The target is a bacterial protein of the group "histone acetyltransferase HPA2 and related acetyltransferases", possibly a single domain of it.

Target sequence: MEIRIAVEQDITVLTKYDHHISKDELLNSIRLNRVYIGEMDGKFIGWLRFNLFWDNTPFMNMLFLLDDYRGSGFGKELVNYWEEKMKKLNHEVVMTSTASDEYAQHFYVKKGYQTVGGFNFLEAPYEIIMMKKL

Starting nanobody, numbered sequentially along the chain: QVQLQESGGGSVQAGGSLRLSCVASGSIIRFYPVDWYRQAPGKQRELVAGINSIGLISYGDFVKGRFTISRDNAKNTVYLQMDSLKPEDTAVYYCAAQRDSPSPDGPQYWGHGTQVTVSS

Predicted starting complex, target first:
Amino acid sequence: MEIRIAVEQDITVLTKYDHHISKDELLNSIRLNRVYIGEMDGKFIGWLRFNLFWDNTPFMNMLFLLDDYRGSGFGKELVNYWEEKMKKLNHEVVMTSTASDEYAQHFYVKKGYQTVGGFNFLEAPYEIIMMKKL
Amino acid sequence: QVQLQESGGGSVQAGGSLRLSCVASGSIIRFYPVDWYRQAPGKQRELVAGINSIGLISYGDFVKGRFTISRDNAKNTVYLQMDSLKPEDTAVYYCAAQRDSPSPDGPQYWGHGTQVTVSS
């Protein structure tokens, strides 16, 4: 899998799949270099998008693979690439979150993330905050 | 604990319309993005449409304006209106839900599917 930073031209393919963010906010994220694209043979297969928790700490908001490319370790490759980039930018810590009823907890535990707290967002299941020291 | 149930499938002639419903229980569709997927025999499952908790929508390329996704939070229901149906739309249609959390595995909660059959 090849991984690159998204450019503005990627908005078209990303808005096809990413209904978790408005187009304007997605464009802002791209302009801030906060979106990484995964490709196989020049074809789009997924992305990782992050923001900064408390303005300074990288927080992964989105990790997505097209259905055909799941279960092959590409999610791990995207996260590894992002973690290395954050380390090169002198971040000591990275974060993400997952719901208490989701299987993604196990993926992040295997990647060395630890639970550090959580919250209830209205009536939604408990959201677990996870953190990894780089 | 999200439980999903599809309904509204059936047989229809090409050019016809069907409206699929996805009813959620537990706590709850208004906080979850909901996707419609489809899978024809011998083919890979593909995204049809998705709608998030605040009404942001996406559609698969093959939809080309023929399908419309919507939600009614008061009824805990997401709809897929399918117009101008073609024989190639024949598939089992699934609704799926996942929070906005990052995950390499895609949606965690799935309905059992509803069959759509479009005859020429």

All structures and outcomes here are computed predictions, and none has been tested experimentally.

## Variant 1: Q98M

Once Q98M is introduced, the binder is predicted to be neither tighter nor weaker. Glutamine and methionine at this CDR3 position both only graze target E102, so the polar amide seems to contribute little. The parent sequence stays.

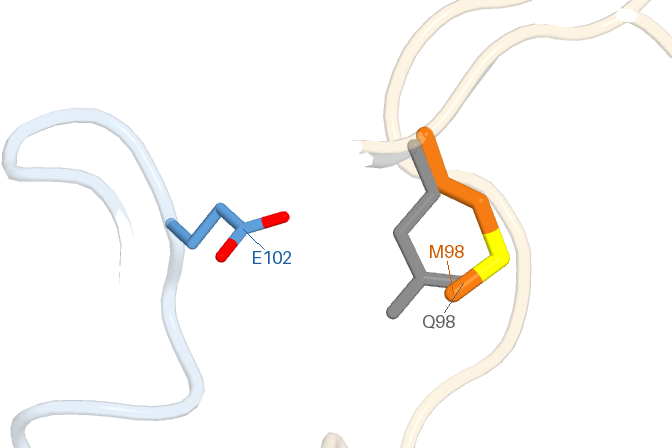
Q98M near target E102, with the old side chain gray, the new one orange and target residues blue. Throughout, dashed lines are the polar contacts of just the one model drawn; the text counts only contacts that most of the models share.

## Variant 2: Y32R

From what the model says, Y32R likely diminishes binding. In CDR1, Y32 rests against target P125, a favorable pairing of aromatic ring and proline. The flexible, charged arginine variant has no reliable pose and is dropped.

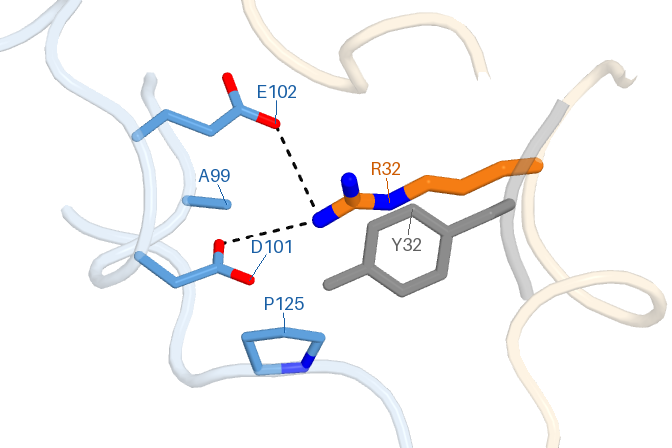
Y32R with target A99, D101, E102 and P125.

## Variant 3: Y32W

The predicted effect of Y32W on binding is unfavorable. Tryptophan keeps an aromatic ring, yet the variant cannot be placed with confidence. The space beside target P125 may suit only the smaller ring, and Y32 stays.

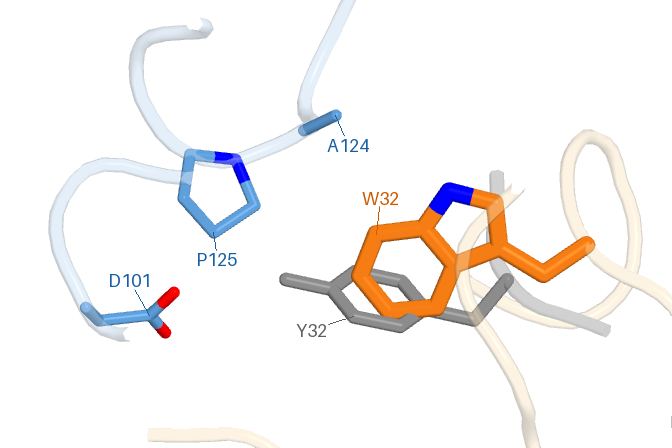
Y32W with target D101, A124 and P125.

## Variant 4: S58R

For the S58R variant, predicted binding deteriorates. In CDR2, S58 hydrogen-bonds to target H19 and the backbone of target K16. Arginine leaves the pose uncertain, perhaps being too long for such close bonds, and is discarded.

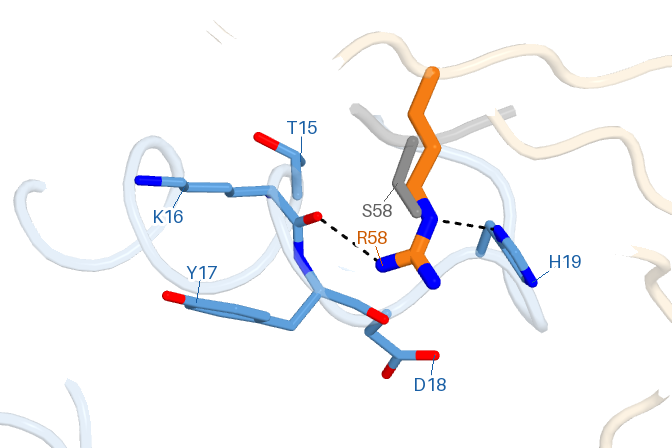
S58R with target T15 through H19.

## Variant 5: D35L

Against the target, D35L makes for a worse binder in the prediction. D35 in CDR1 hydrogen-bonds to target H19, which leucine's side chain cannot do. No dependable pose emerges, and the aspartate is kept.

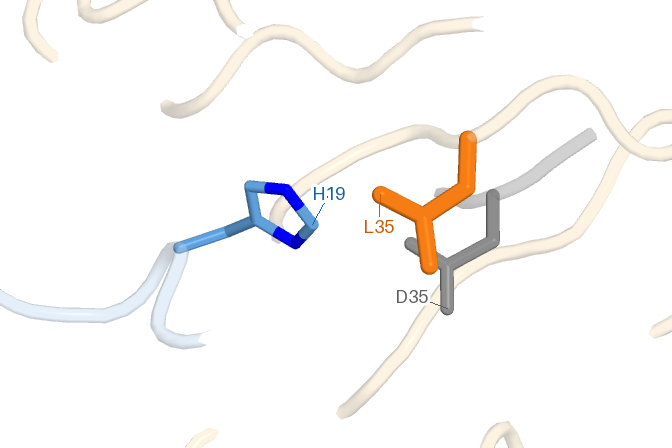
D35L with target H19.

## Variant 6: P104A

Once P104A is introduced, the binder is expected to be weaker. P104 in CDR3 lies against hydrophobic target L63 and F107. Alanine offers less surface and less rigidity, either of which might explain the unresolved pose. Proline stays.

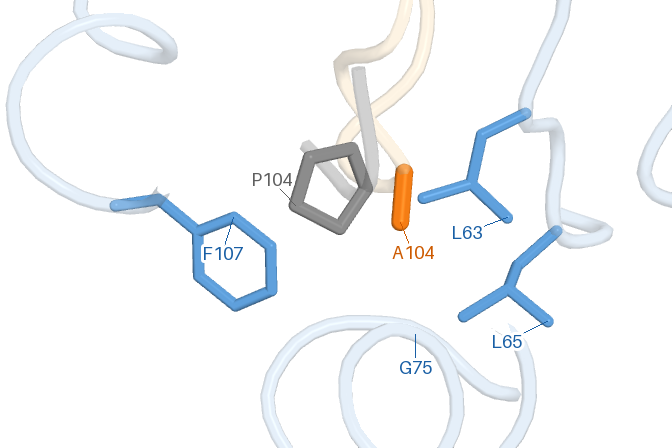
P104A with target L63, L65, G75 and F107.

## Variant 7: S101I

According to the model, S101I likely reduces binding. Binder S101 in CDR3 touches target T98 and hydrogen-bonds to target E102 and E127. Isoleucine brings branched, nonpolar bulk to a polar site, a plausible reason the variant finds no trustworthy placement. It is dropped.

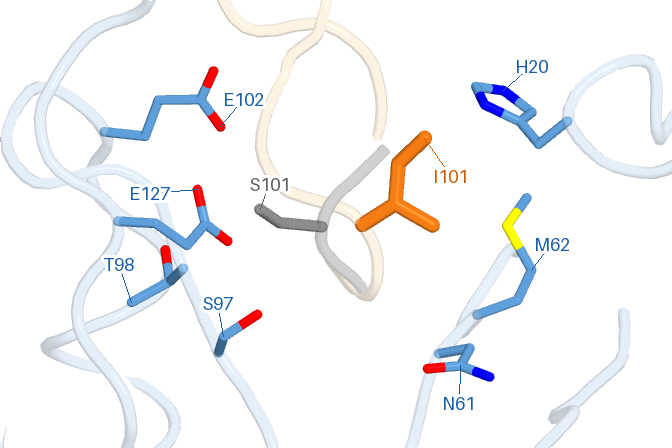
S101I with target residues including H20, T98, E102 and E127.

## Variant 8: Y32P

The computed effect of Y32P on binding is unfavorable. Proline removes the aromatic ring from target P125 and constrains the CDR1 backbone, and the pose is again indeterminate. The parent sequence retains tyrosine.

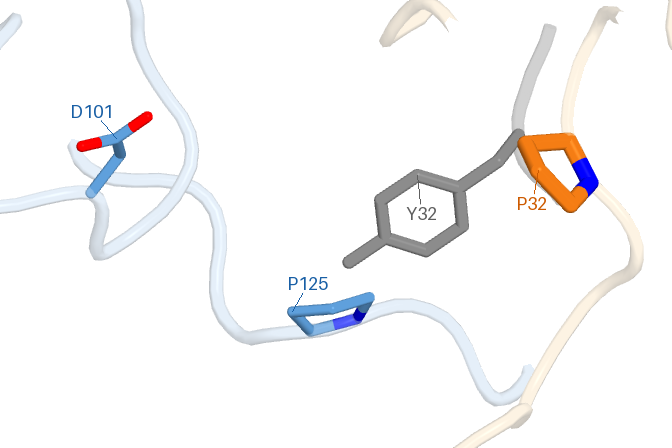
Y32P with target D101 and P125.

## Variant 9: D100S

For the D100S variant, modelled binding improves. D100 in CDR3 touches and hydrogen-bonds to target H20. Serine instead meets target T98 and hydrogen-bonds to target E102 and the backbone of target A99, with a further bond to E102 from its own backbone.

Binder S101 shifts too, leaving target T98, E102 and E127 for target H20, M62 and the L63 backbone. A small, neutral hydroxyl can presumably approach E102 where aspartate would be repelled. D100S enters the parent sequence.

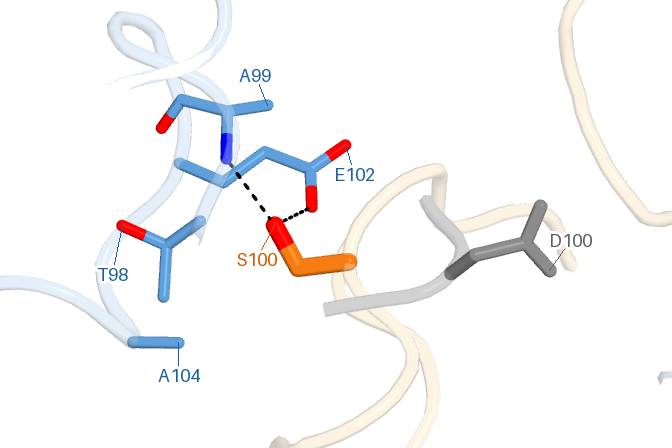
D100S with target T98, A99, E102 and A104, the old binder laid onto the new pose.

## Variant 10: P102A

Against the target, P102A makes for a better predicted binder. P102 in CDR3 contacts target M60, N61, M62 and Y108. Alanine keeps M60 and Y108, including the hydrogen bond from the binder backbone to Y108.

Elsewhere, binder R45 and S58 settle against target D67 and Y17 respectively, while binder S101 leaves target M62 and touches target H20 without its hydrogen bond. The contacts do not clearly explain the gain, though a smaller residue may seat the loop more easily. P102A is carried forward.

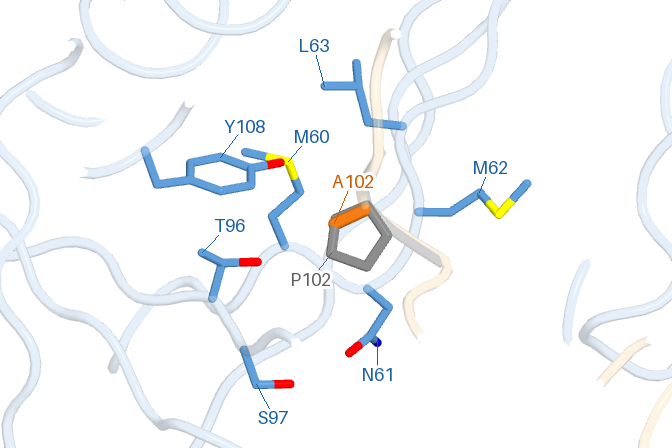
P102A with target M60 through L63, T96, S97 and Y108.

## Variant 11: Q108H

Once Q108H is introduced, predicted binding is about the same. Like glutamine, histidine at this CDR3 position lies against target E102 and Y103 and bonds to the Y103 backbone. The bond to the target D101 backbone disappears, as does binder S58's contact with target Y17, at little apparent cost. Q108 stays.

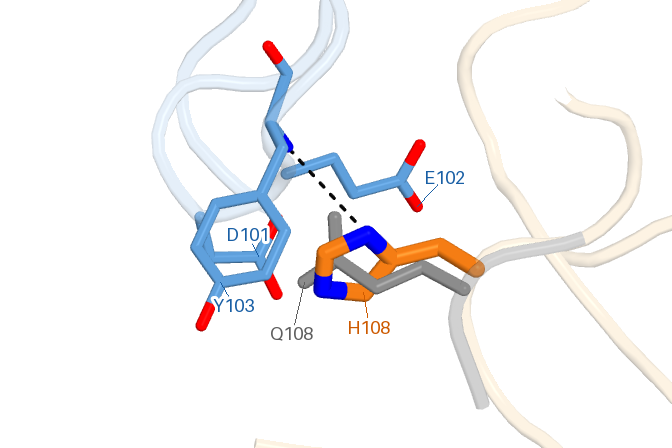
Q108H with target D101, E102 and Y103.

## Variant 12: Y109K

From what the model says, Y109K likely diminishes binding greatly. Y109 in CDR3 hydrogen-bonds to the side chain and backbone of target D101 and leans on target E102. Lysine makes no lasting contact despite these acidic neighbors.

The pose shifts: binder P33 and L47 move against target H19, while binder I28 loses target E123 and binder Y37 loses its bond to target R70. Tyrosine appears to anchor the orientation, and it is kept.

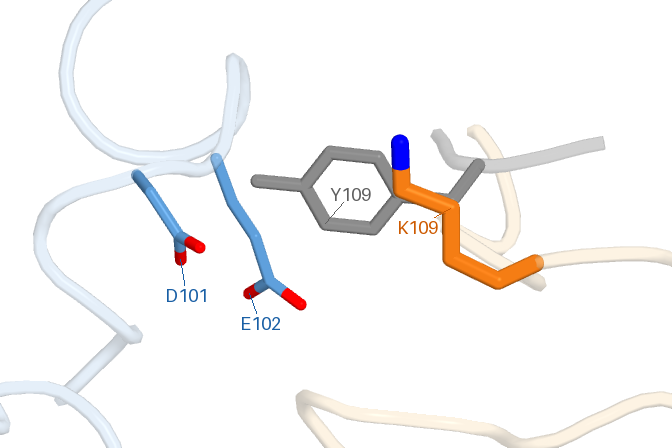
Y109K with target D101 and E102.

## Variant 13: P33S

The predicted effect of P33S on binding is favorable. P33 in CDR1 rests on target H20, whereas serine hydrogen-bonds to target H19, joining binder D35, N52 and S58 around that residue. The new bond may outweigh the accompanying loss of the salt bridge between binder R30 and target E123. P33S joins the parent sequence.

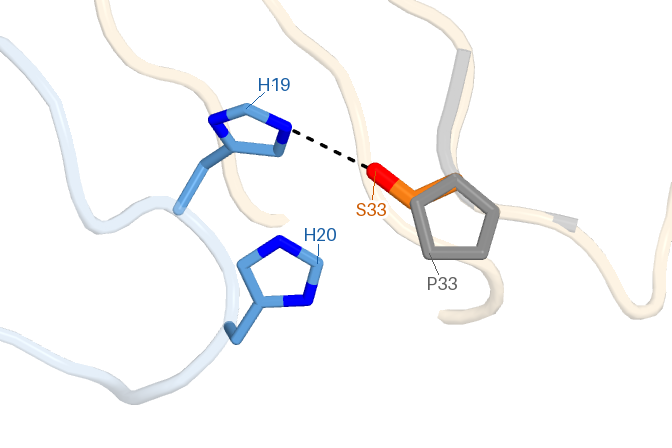
P33S with target H19 and H20.

## Variant 14: A102W

For the A102W variant, predicted binding deteriorates sharply. Tryptophan touches target M62 but gives up alanine's contacts with target M60 and Y108, including the hydrogen bond. Binder S100 loses bonds to target A99 and E102, and binder D105 loses its bond to the target G71 backbone. The large ring probably unseats CDR3, so alanine stays.

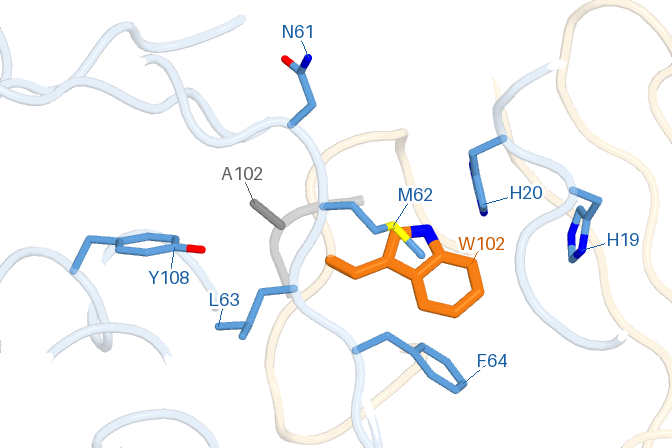
A102W with target H19, H20, N61 through F64 and Y108.

## Variant 15: S58N

Against the target, S58N makes for a worse binder in the model. Asparagine keeps serine's bonds to target H19 and the K16 backbone, adds a bond to the target Y17 backbone, and rests on K16 rather than Y17. These contacts do not explain the decline, though together with S58R it suggests limited room. Serine stays.

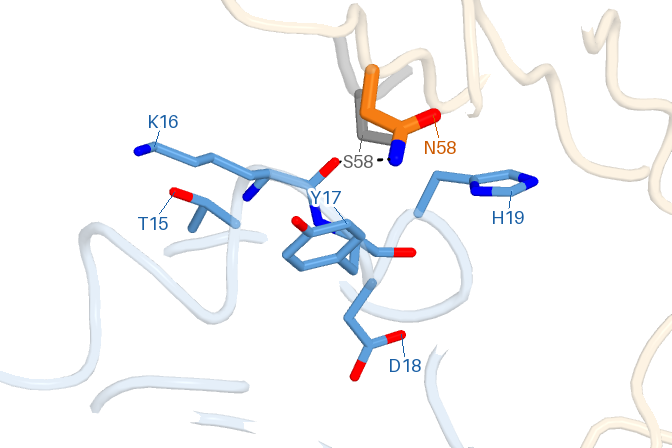
S58N with target T15 through H19.

## Variant 16: S100K

Once S100K is introduced, the binder is predicted to be much weaker. Lysine reaches target T96 and S97 and keeps the T98 contact, but loses serine's bonds to the target A99 backbone and the E102 side chain. Binder A102 trades target Y108 for M62, and binder D105 releases target G71. The long side chain seems to displace the loop, and it is rejected.

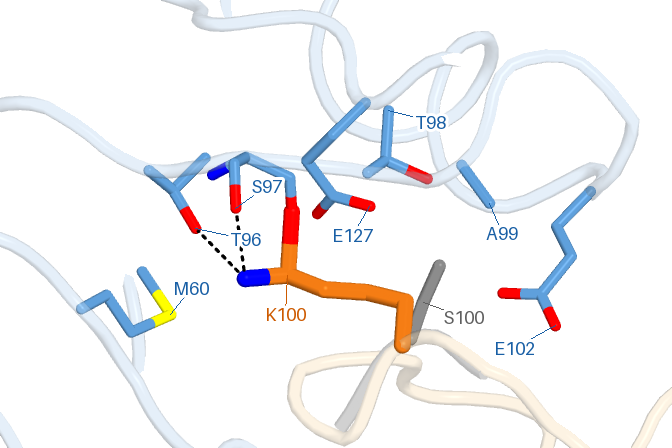
S100K with target M60, T96 through A99, E102 and E127.

## Variant 17: G106D

According to the model, G106D likely weakens binding substantially. G106 in CDR3 only brushes target R70, and the aspartate variant has no credible pose. That faint contact cannot explain the loss, but the loop may need glycine's flexibility or small size. Glycine stays.

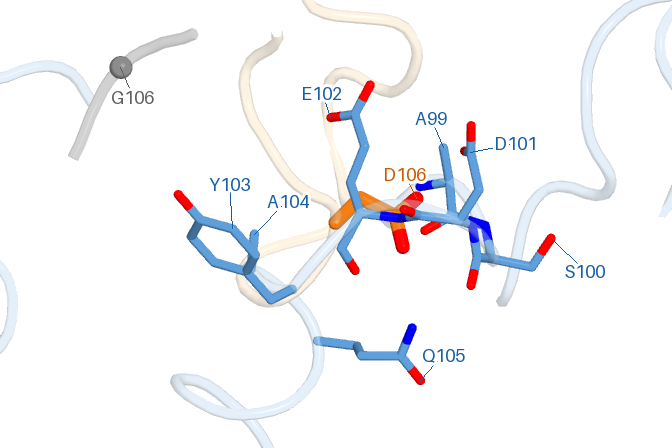
G106D with target A99 through Q105, the variant laid onto the earlier design's pose.

## Final design

The best design carries P33S, D100S and P102A. It is predicted to bind far better than the start, with a moderately confident interface.

Final sequence: QVQLQESGGGSVQAGGSLRLSCVASGSIIRFYSVDWYRQAPGKQRELVAGINSIGLISYGDFVKGRFTISRDNAKNTVYLQMDSLKPEDTAVYYCAAQRSSASPDGPQYWGHGTQVTVSS

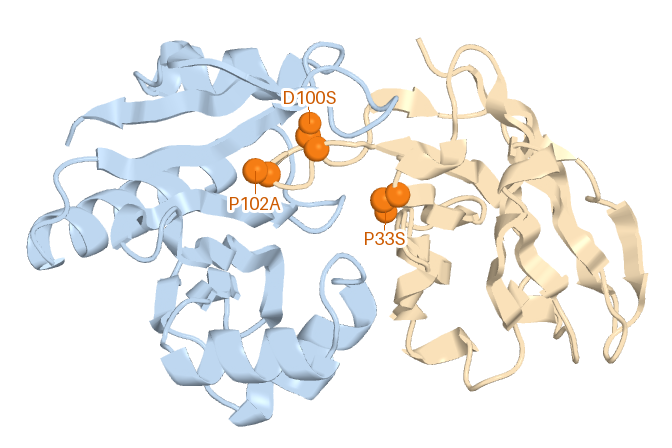
The whole final complex, with the target pale blue, the binder pale orange and side chains that differ from the start as orange spheres.

## What the target wants

The predictions favor small residues at the center of CDR3. Binder S100 supplies a neutral hydroxyl to target A99 and E102, binder S101 and S103 bond to the target L63 backbone, and binder A102 fits against target M60 and Y108. Binder P104 covers target L63 and F107, and position 106 does better as glycine.

Around target H19, the predictions favor short polar side chains: binder S33, D35 and S58, alongside the untested N52. Tyrosine is preferred at binder position 32, against target P125, and at 109, against target D101. Salt bridges from binder R45 to target D67 and binder D61 to target K16 also support the modelled interface, though neither is varied. Binder positions 98 and 108 tolerate the substitutions tried.

The models disfavor added bulk at binder positions 58 and 100 through 102, a nonpolar residue at 35, and replacement of P104, G106 or either tyrosine. Acidic target residues nearby are not reason enough to add lysine or arginine, since shape and hydrogen-bond geometry appear to matter more here.